The target is a serine acetyltransferase sequence from Rhodobacterales: MFLLHGQDRHLIAALHRFQNTAGHRGLRARIAGARGKLAHAFWTILSGSDIAREAKIARSVRFPHLNGVVIHREAVVEEDCLIMQQVTLGQTAKAGAPRVCRGAYIGAGAKVLGPVTIGHGARIGANAVVLTDVPEGATAVGVPARIVERDRADPERGGRSNTATAPDSSSS

The starting design is a 67-residue minibinder: PDEKKERLAEQAVEMAEQFFERLAEQFRQSGADSGDDGGSSRFRRLVLAVAFALFFFLDFLEEFFDD

A model of the two together, with the target as the first chain:
Amino acid sequence: MFLLHGQDRHLIAALHRFQNTAGHRGLRARIAGARGKLAHAFWTILSGSDIAREAKIARSVRFPHLNGVVIHREAVVEEDCLIMQQVTLGQTAKAGAPRVCRGAYIGAGAKVLGPVTIGHGARIGANAVVLTDVPEGATAVGVPARIVERDRADPERGGRSNTATAPDSSSS
Amino acid sequence: PDEKKERLAEQAVEMAEQFFERLAEQFRQSGADSGDDGGSSRFRRLVLAVAFALFFFLDFLEEFFDD
């Protein structure tokens, strides 16, 4: 049935429709913005998700099960990410929300909190509580999450490039 | 090209938006996941039905004013 398939695609399209009207004026822009807001509310209620209209989510991102997904308005989810059910991308007491880089996988029930970066292709285990950056290609699991590196992980890519104090990819 | 009619339409759209957003927020706060298919489930269906009706309203306005 149409309403039961592709809910994530419809929801993401609604976000983009709303966001595309920012800064535009007049009746046509008002109607387009209203359509985006309405579609967003419709799909979040239908799916049981709480994804902010302002969140920046690439069109290729997939949510196989939207139920219980919570995404803060400042969060960024880049291309080709896969985000499972009951995932939270939110804040702590610190300002800022997560950035989930291209191709990352966020396991069911994981909580990614604060202004952290989930590196390109990183994998977050189910029910993990992630409070620090996860390097590109790394796997983080547990409460609180820790990095579980494999021999083939890319050890040269620790943390963010410009503000990291120690790009220590050698920890095992 | 009647600017007064356009301003009234913008106001109508804004009012409809605000009404629906209050309704949707009430649904979210009602604890719709109680597991009982009572008033909470009917309220969810009402909110979704109102959303459909507002889509048709927006379609009408768009056709009335230009494509």

The site is a helical stretch of the target from Leu27 to Leu46. One end mixes Leu27 and Ile31 with positively charged Arg30, Arg35 and Lys37, while the other is a hydrophobic patch built around Leu38, Phe42, Ile45 and Leu46. The binder lays two helices along it.

All structures and binding effects here come from computation, not from experiments. Each candidate is compared with the working design, the best one so far.

## Candidate 1: positions 55 and 66

What's the predicted binding outcome of F55I/D66A? An improvement. The binder's Phe55 rests against target Leu38 and Ala39, and Ile55 keeps both while also reaching Arg35. Binder Glu6 now meets target Leu27, and position 66 only grazes target Arg28 either way. A more compact hydrophobic side chain may let the helices settle together, though neither mutation is tested alone. Both enter the working design.

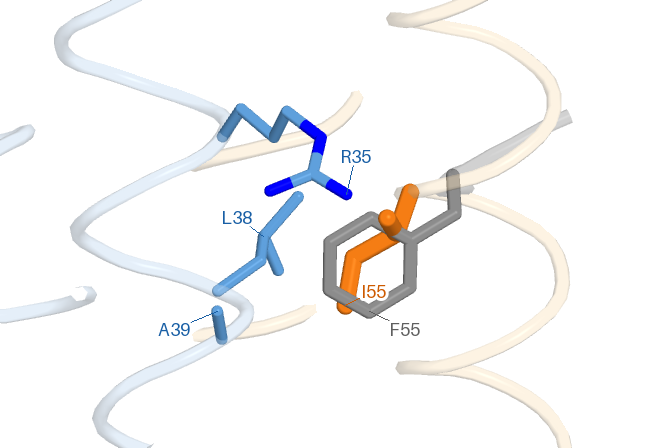
F55I, with the old side chain in gray, the new one in orange, and target Arg35, Leu38 and Ala39 in blue. In every panel, a dashed line is a polar contact in that particular model; a bond that most other predictions lack is treated as absent in the text.

## Candidate 2: positions 27 and 44

Would F27V/R44E disrupt binding to the target? Yes, predicted binding is severely disrupted, and no reliable complex emerges. In the working design, Phe27 covers target Ile45, and Arg44 hydrogen-bonds to the backbone of target Leu46. Valine has less reach and glutamate cannot donate that bond, so either could be responsible. The pair is dropped.

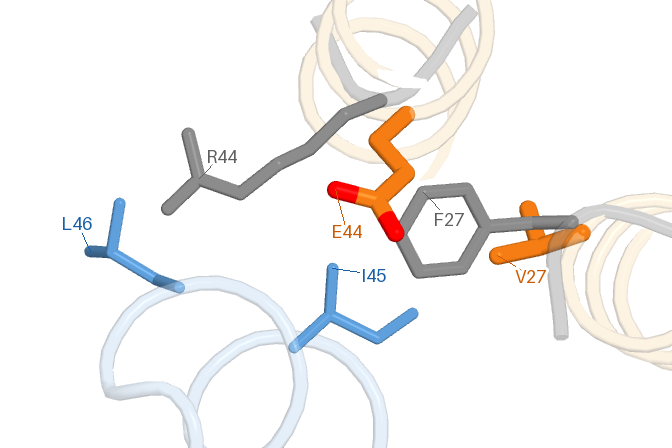
R44E and F27V, with target Ile45 and Leu46.

## Candidate 3: positions 65 and 66

Is binding impaired by F65L/A66N? No, it's predicted to be preserved. Binder Leu65 sits against target Leu27 as phenylalanine does, suggesting that this contact needs no aromatic ring. Binder Asn66, like alanine, only brushes target Arg28. With nothing gained, the working design stays.

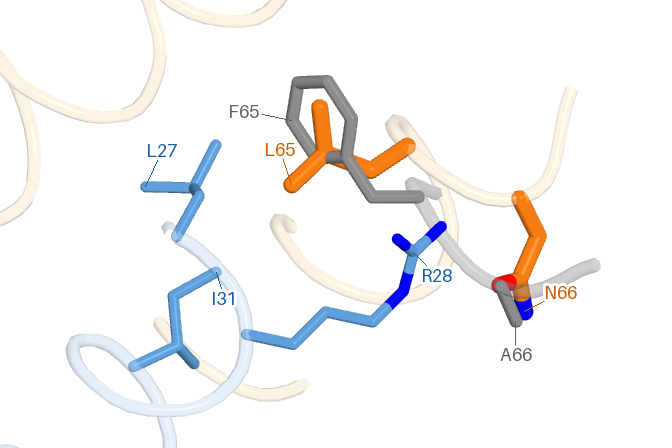
F65L and A66N beside target Leu27, Arg28 and Ile31.

## Candidate 4: positions 27 and 48

Is F27Y/L48M an upgrade over the working design? No, it's a downgrade in predicted binding. Binder Tyr27 still meets target Ile45, and binder Met48 retains leucine's contacts with target Phe42, Ile45 and Leu46. Since the partners are unchanged, the contacts don't explain the loss. Neither mutation is kept.

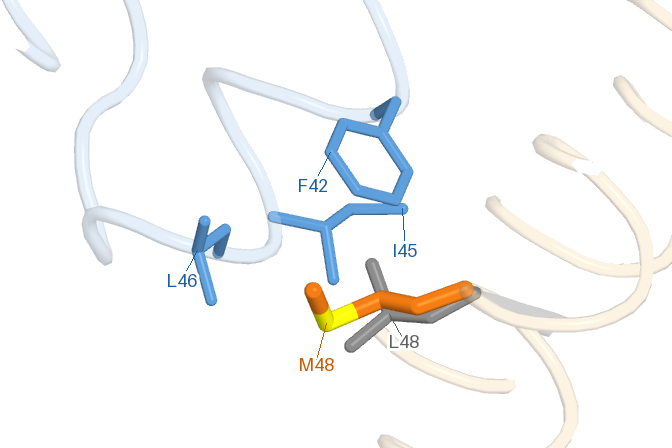
L48M with target Phe42, Ile45 and Leu46.

## Candidate 5: positions 13 and 44

Would you expect V13D/R44L to help this binder engage the target? No, it is predicted to hinder engagement badly, leaving the binder's placement uncertain. Aspartate puts a charge where binder Val13 lies against target Arg30, and it favors helices only weakly. Leucine cannot make binder Arg44's hydrogen bond to the target backbone. Either cost could matter, and both mutations are discarded.

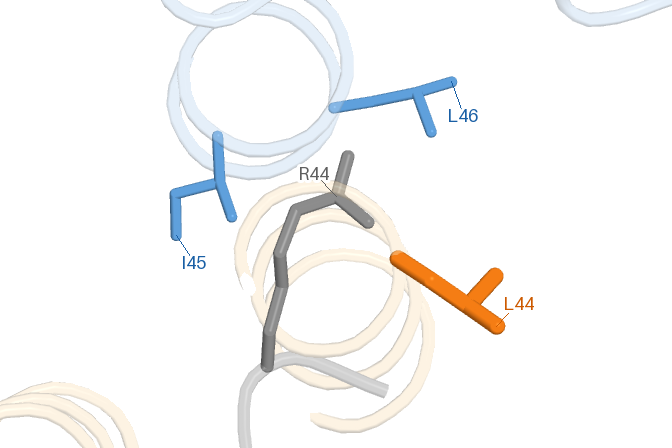
R44L, with the variant laid onto the earlier design's pose, near target Ile45 and Leu46.

## Candidate 6: positions 1 and 52

What does P1S/F52M do to binding? The prediction is an improvement. By this stage binder Phe52 has no stable contact, whereas Met52 reaches target Phe42, perhaps because a flexible chain adapts better than a ring. Binder position 1 stays clear of the target, and binder Arg44 loses its packing against target Leu46. The new contact is a plausible cause but isn't isolated. Both mutations carry forward.

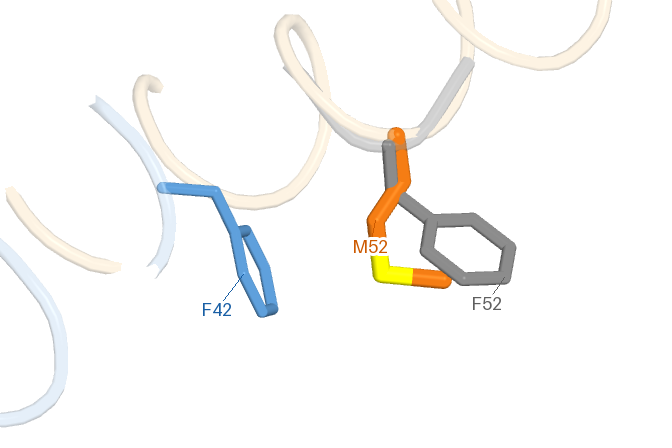
F52M beside target Phe42.

## Candidate 7: positions 27 and 55

Would F27H/I55T disrupt binding? Yes, modelled binding falls sharply. Binder Ile55 fits against target Arg35, Leu38 and Ala39, but Thr55 only skims Leu38. Binder His27 likewise hardly reaches target Ile45. Making both hydrophobic contacts more polar probably loosens the interface, and the working design is unchanged.

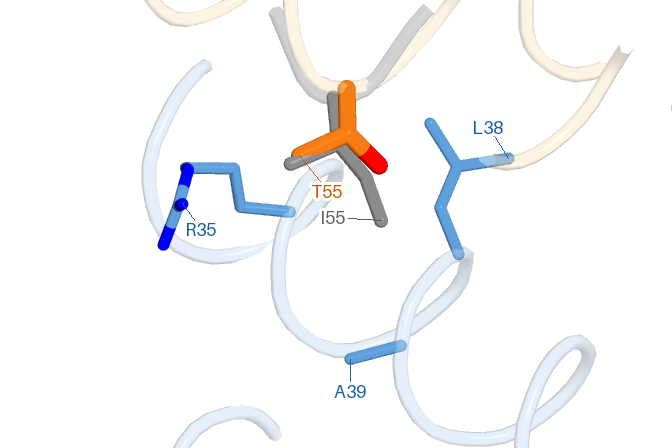
I55T with target Arg35, Leu38 and Ala39.

## Candidate 8: positions 10 and 51

Is binding impaired by E10D/A51S? Yes, heavily so in the prediction, which yields no trustworthy arrangement of the chains. The working design's Glu10 leans on target Leu27, and its Ala51 on target Phe42. Aspartate is shorter, serine brings a hydroxyl to a nonpolar surface, and both are poorer helix formers. Any of these may contribute, and the pair is set aside.

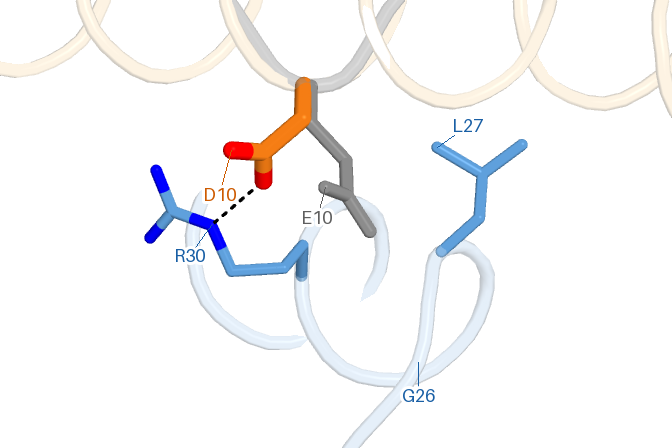
E10D near target Gly26, Leu27 and Arg30.

## Candidate 9: positions 14 and 55

Is E14V/I55P an upgrade for binding? No, it's a large predicted downgrade, with no dependable bound structure. Binder Glu14 has only marginal contact with target Arg30, while binder Ile55 is central to the interface. Proline lacks the backbone hydrogen a helix needs and could distort the second helix, although valine's share is unknown. Neither is adopted.

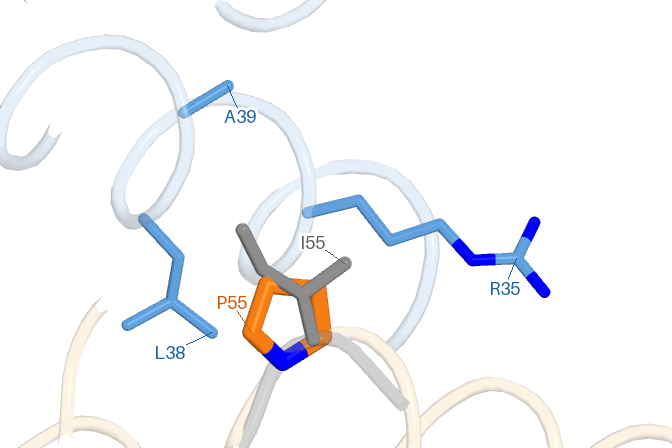
I55P with target Arg35, Leu38 and Ala39.

## Candidate 10: positions 14 and 59

Should E14T/D59Q help the binder engage the target? No, predicted engagement seems unaffected. Binder Gln59 stays against target Arg35 but gives up aspartate's salt bridge, and binder Ile55 loses that arginine too. In exchange, binder Glu62 forms a salt bridge with it, and binder Thr14 hydrogen-bonds to target Arg30. These shifts may cancel out. The working design stands.

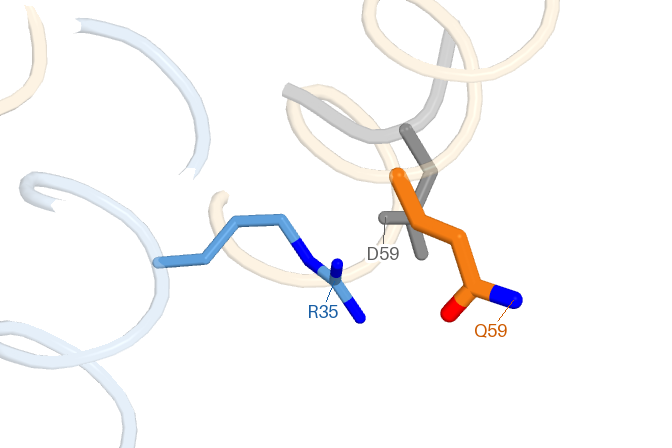
D59Q beside target Arg35.

## Candidate 11: positions 51 and 59

What's the binding outcome of A51M/D59Q? A computed improvement. Binder Met51 offers target Phe42 a longer hydrophobic side chain than alanine does. Binder Phe20 and Ile55 now touch that ring too, and binder Leu61 meets target Ile31.

There are losses as well: binder position 59's salt bridge to target Arg35, binder Arg44's hydrogen bonds to the target backbone, and binder Leu48's contact with target Ile45. Fuller packing around Phe42 may outweigh them, though A51M is never tested alone. Both mutations join the working design.

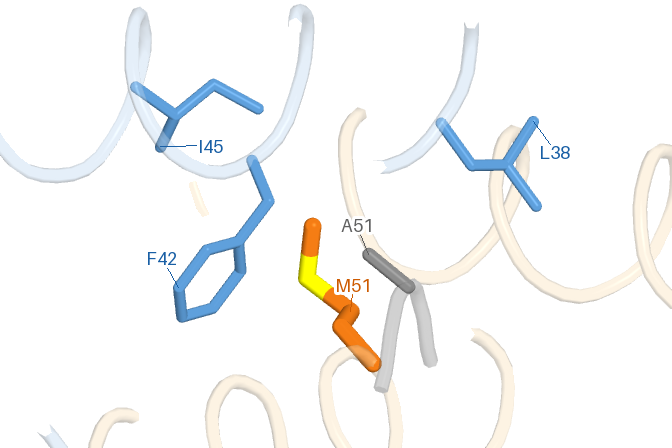
A51M with target Leu38, Phe42 and Ile45.

## Candidate 12: positions 10 and 62

Would E10Y/E62G disrupt binding? No, predicted binding looks undisturbed. Binder Tyr10 keeps the contact with target Leu27, adds a hydrogen bond to its backbone and reaches target Arg30. Binder Gly62 gives up glutamate's salt bridge with target Arg35 and nearly all its contact with target Ile31 and Ala32. A gain may offset a loss, or both may be small. Neither mutation is retained.

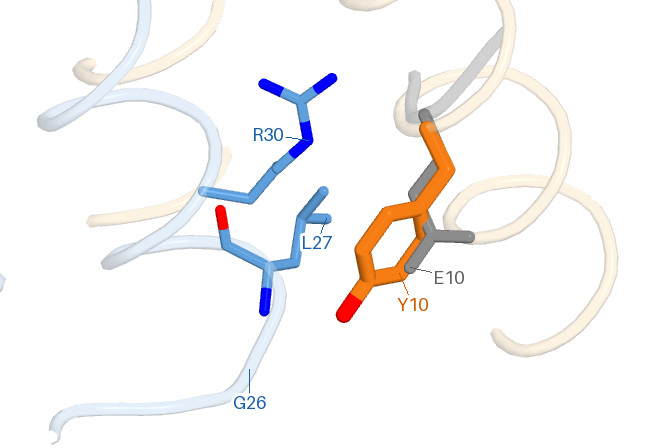
E10Y near target Gly26, Leu27 and Arg30.

## Candidate 13: positions 17 and 20

Is binding impaired by E17F/F20Y? Yes, it's predicted to be greatly impaired. Binder Glu17 forms salt bridges with target Arg30 and Lys37, while Phe17 merely rests against Lys37. Binder Tyr20 holds on to target Leu38 and Ala41 but loses Phe42. Lost charge pairing and a hydroxyl near the hydrophobic patch are both plausible causes. The candidate is rejected despite some new contacts with target Ile45.

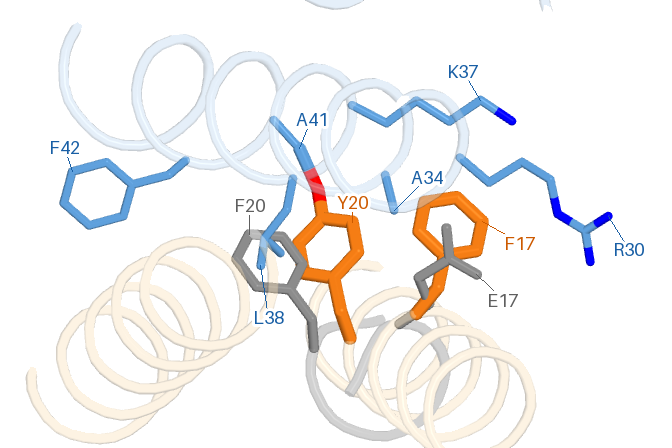
E17F and F20Y with target Arg30, Ala34, Lys37, Leu38, Ala41 and Phe42.

## Candidate 14: positions 10 and 39

Is E10Y/G39E an upgrade over the working design? No, it's a sideways move in modelled binding. Binder Tyr10 again adds a hydrogen bond to target Leu27 and contact with target Arg30, while binder position 39 has no lasting contact either way. Binder Glu62 is intact this time, so tyrosine's extra contacts appear to be worth little. The working design remains.

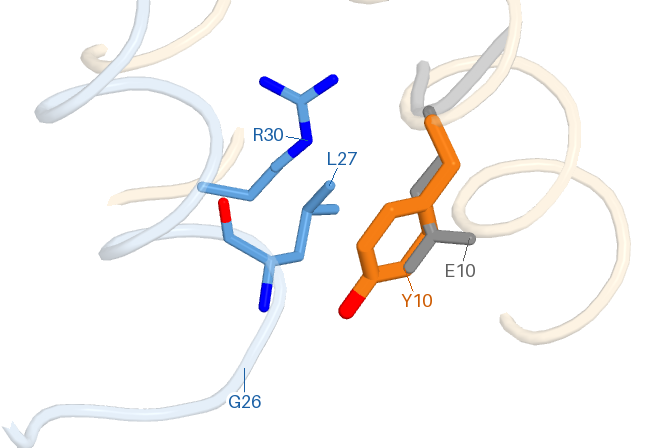
E10Y with target Gly26, Leu27 and Arg30.

## Candidate 15: positions 24 and 27

Would you expect A24V/F27S to help engagement? No, the prediction is that it hinders engagement considerably. Binder Ser27 loses phenylalanine's hold on target Ile45, and binder Val24 only grazes target Ala41. Binder Phe20 also slips off target Phe42. New contacts from binder Arg44 and Leu48 around Ile45 apparently fail to compensate, and the pair is dropped.

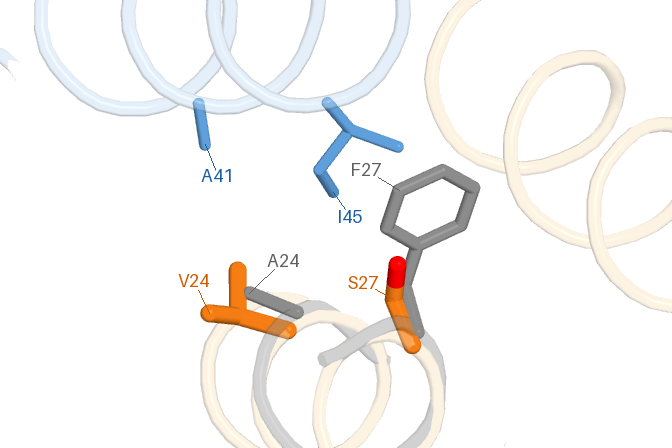
F27S and A24V, with the old binder laid onto the new pose, near target Ala41 and Ile45.

## Candidate 16: positions 4 and 13

What does K4E/V13T do to binding? No meaningful shift is predicted. Binder Thr13 trades valine's packing against target Arg30 for light touches on Arg30, Ile31 and Ala34, and binder Met52 picks up target Phe2. Binder position 4 stays out of the interface. Threonine's valine-like shape may explain the tolerance. Neither mutation is carried forward.

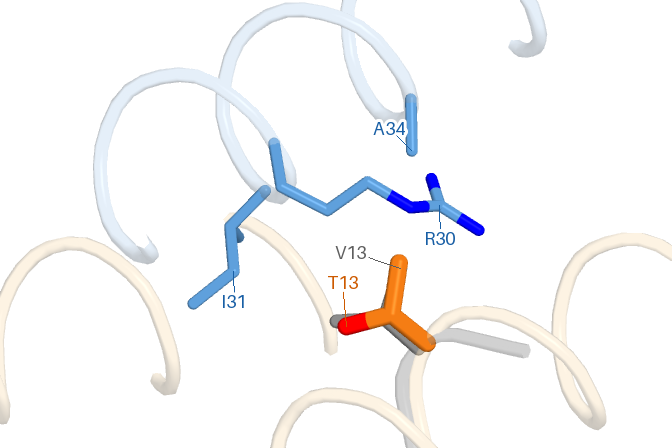
V13T with target Arg30, Ile31 and Ala34.

## What this target wants

The best design is candidate 11, which carries P1S/A51M/F52M/F55I/D59Q/D66A. Its predicted binding is far better than the starting design's, and its interface is modelled with confidence.

Its sequence is: SDEKKERLAEQAVEMAEQFFERLAEQFRQSGADSGDDGGSSRFRRLVLAVMMALIFFLQFLEEFFAD

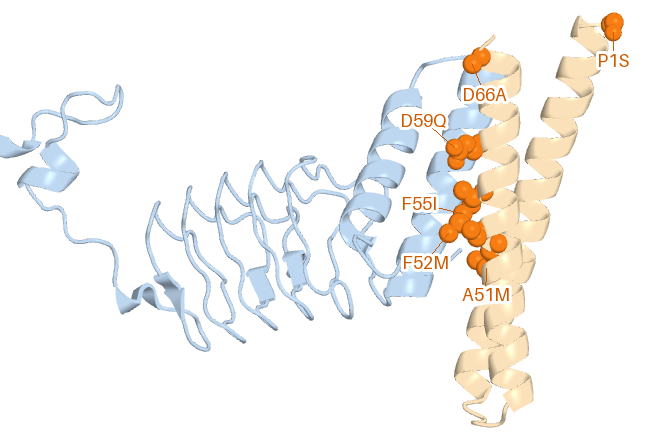
The final complex, with the target in pale blue, the binder in pale orange and side chains that differ from the start as orange spheres.

The predictions favor a hydrophobic cluster around target Leu38 and Phe42. The binder supplies it with phenylalanine at 20, leucine at 48, flexible methionines at 51 and 52, and isoleucine at 55, while its Phe27 covers target Ile45. Every candidate that replaces Phe27 fares worse, although each also carries a second mutation.

Toward the charged end, the predictions favor keeping binder Glu17 between target Arg30 and Lys37. Salt bridges to target Arg35 look more negotiable. Binder position 13 accepts valine or threonine, and against target Leu27, binder position 10 accepts glutamate or tyrosine and position 65 phenylalanine or leucine.

As far as paired mutations can tell, the changes to avoid in the binder are more polar side chains at 20, 27, 51 and 55, aspartate at 10 or 13, loss of the charge at 17, and proline within the second helix. Replacing Arg44 also calls for caution, since both candidates that do so fare badly, even though the final design does without its hydrogen bonds to the target.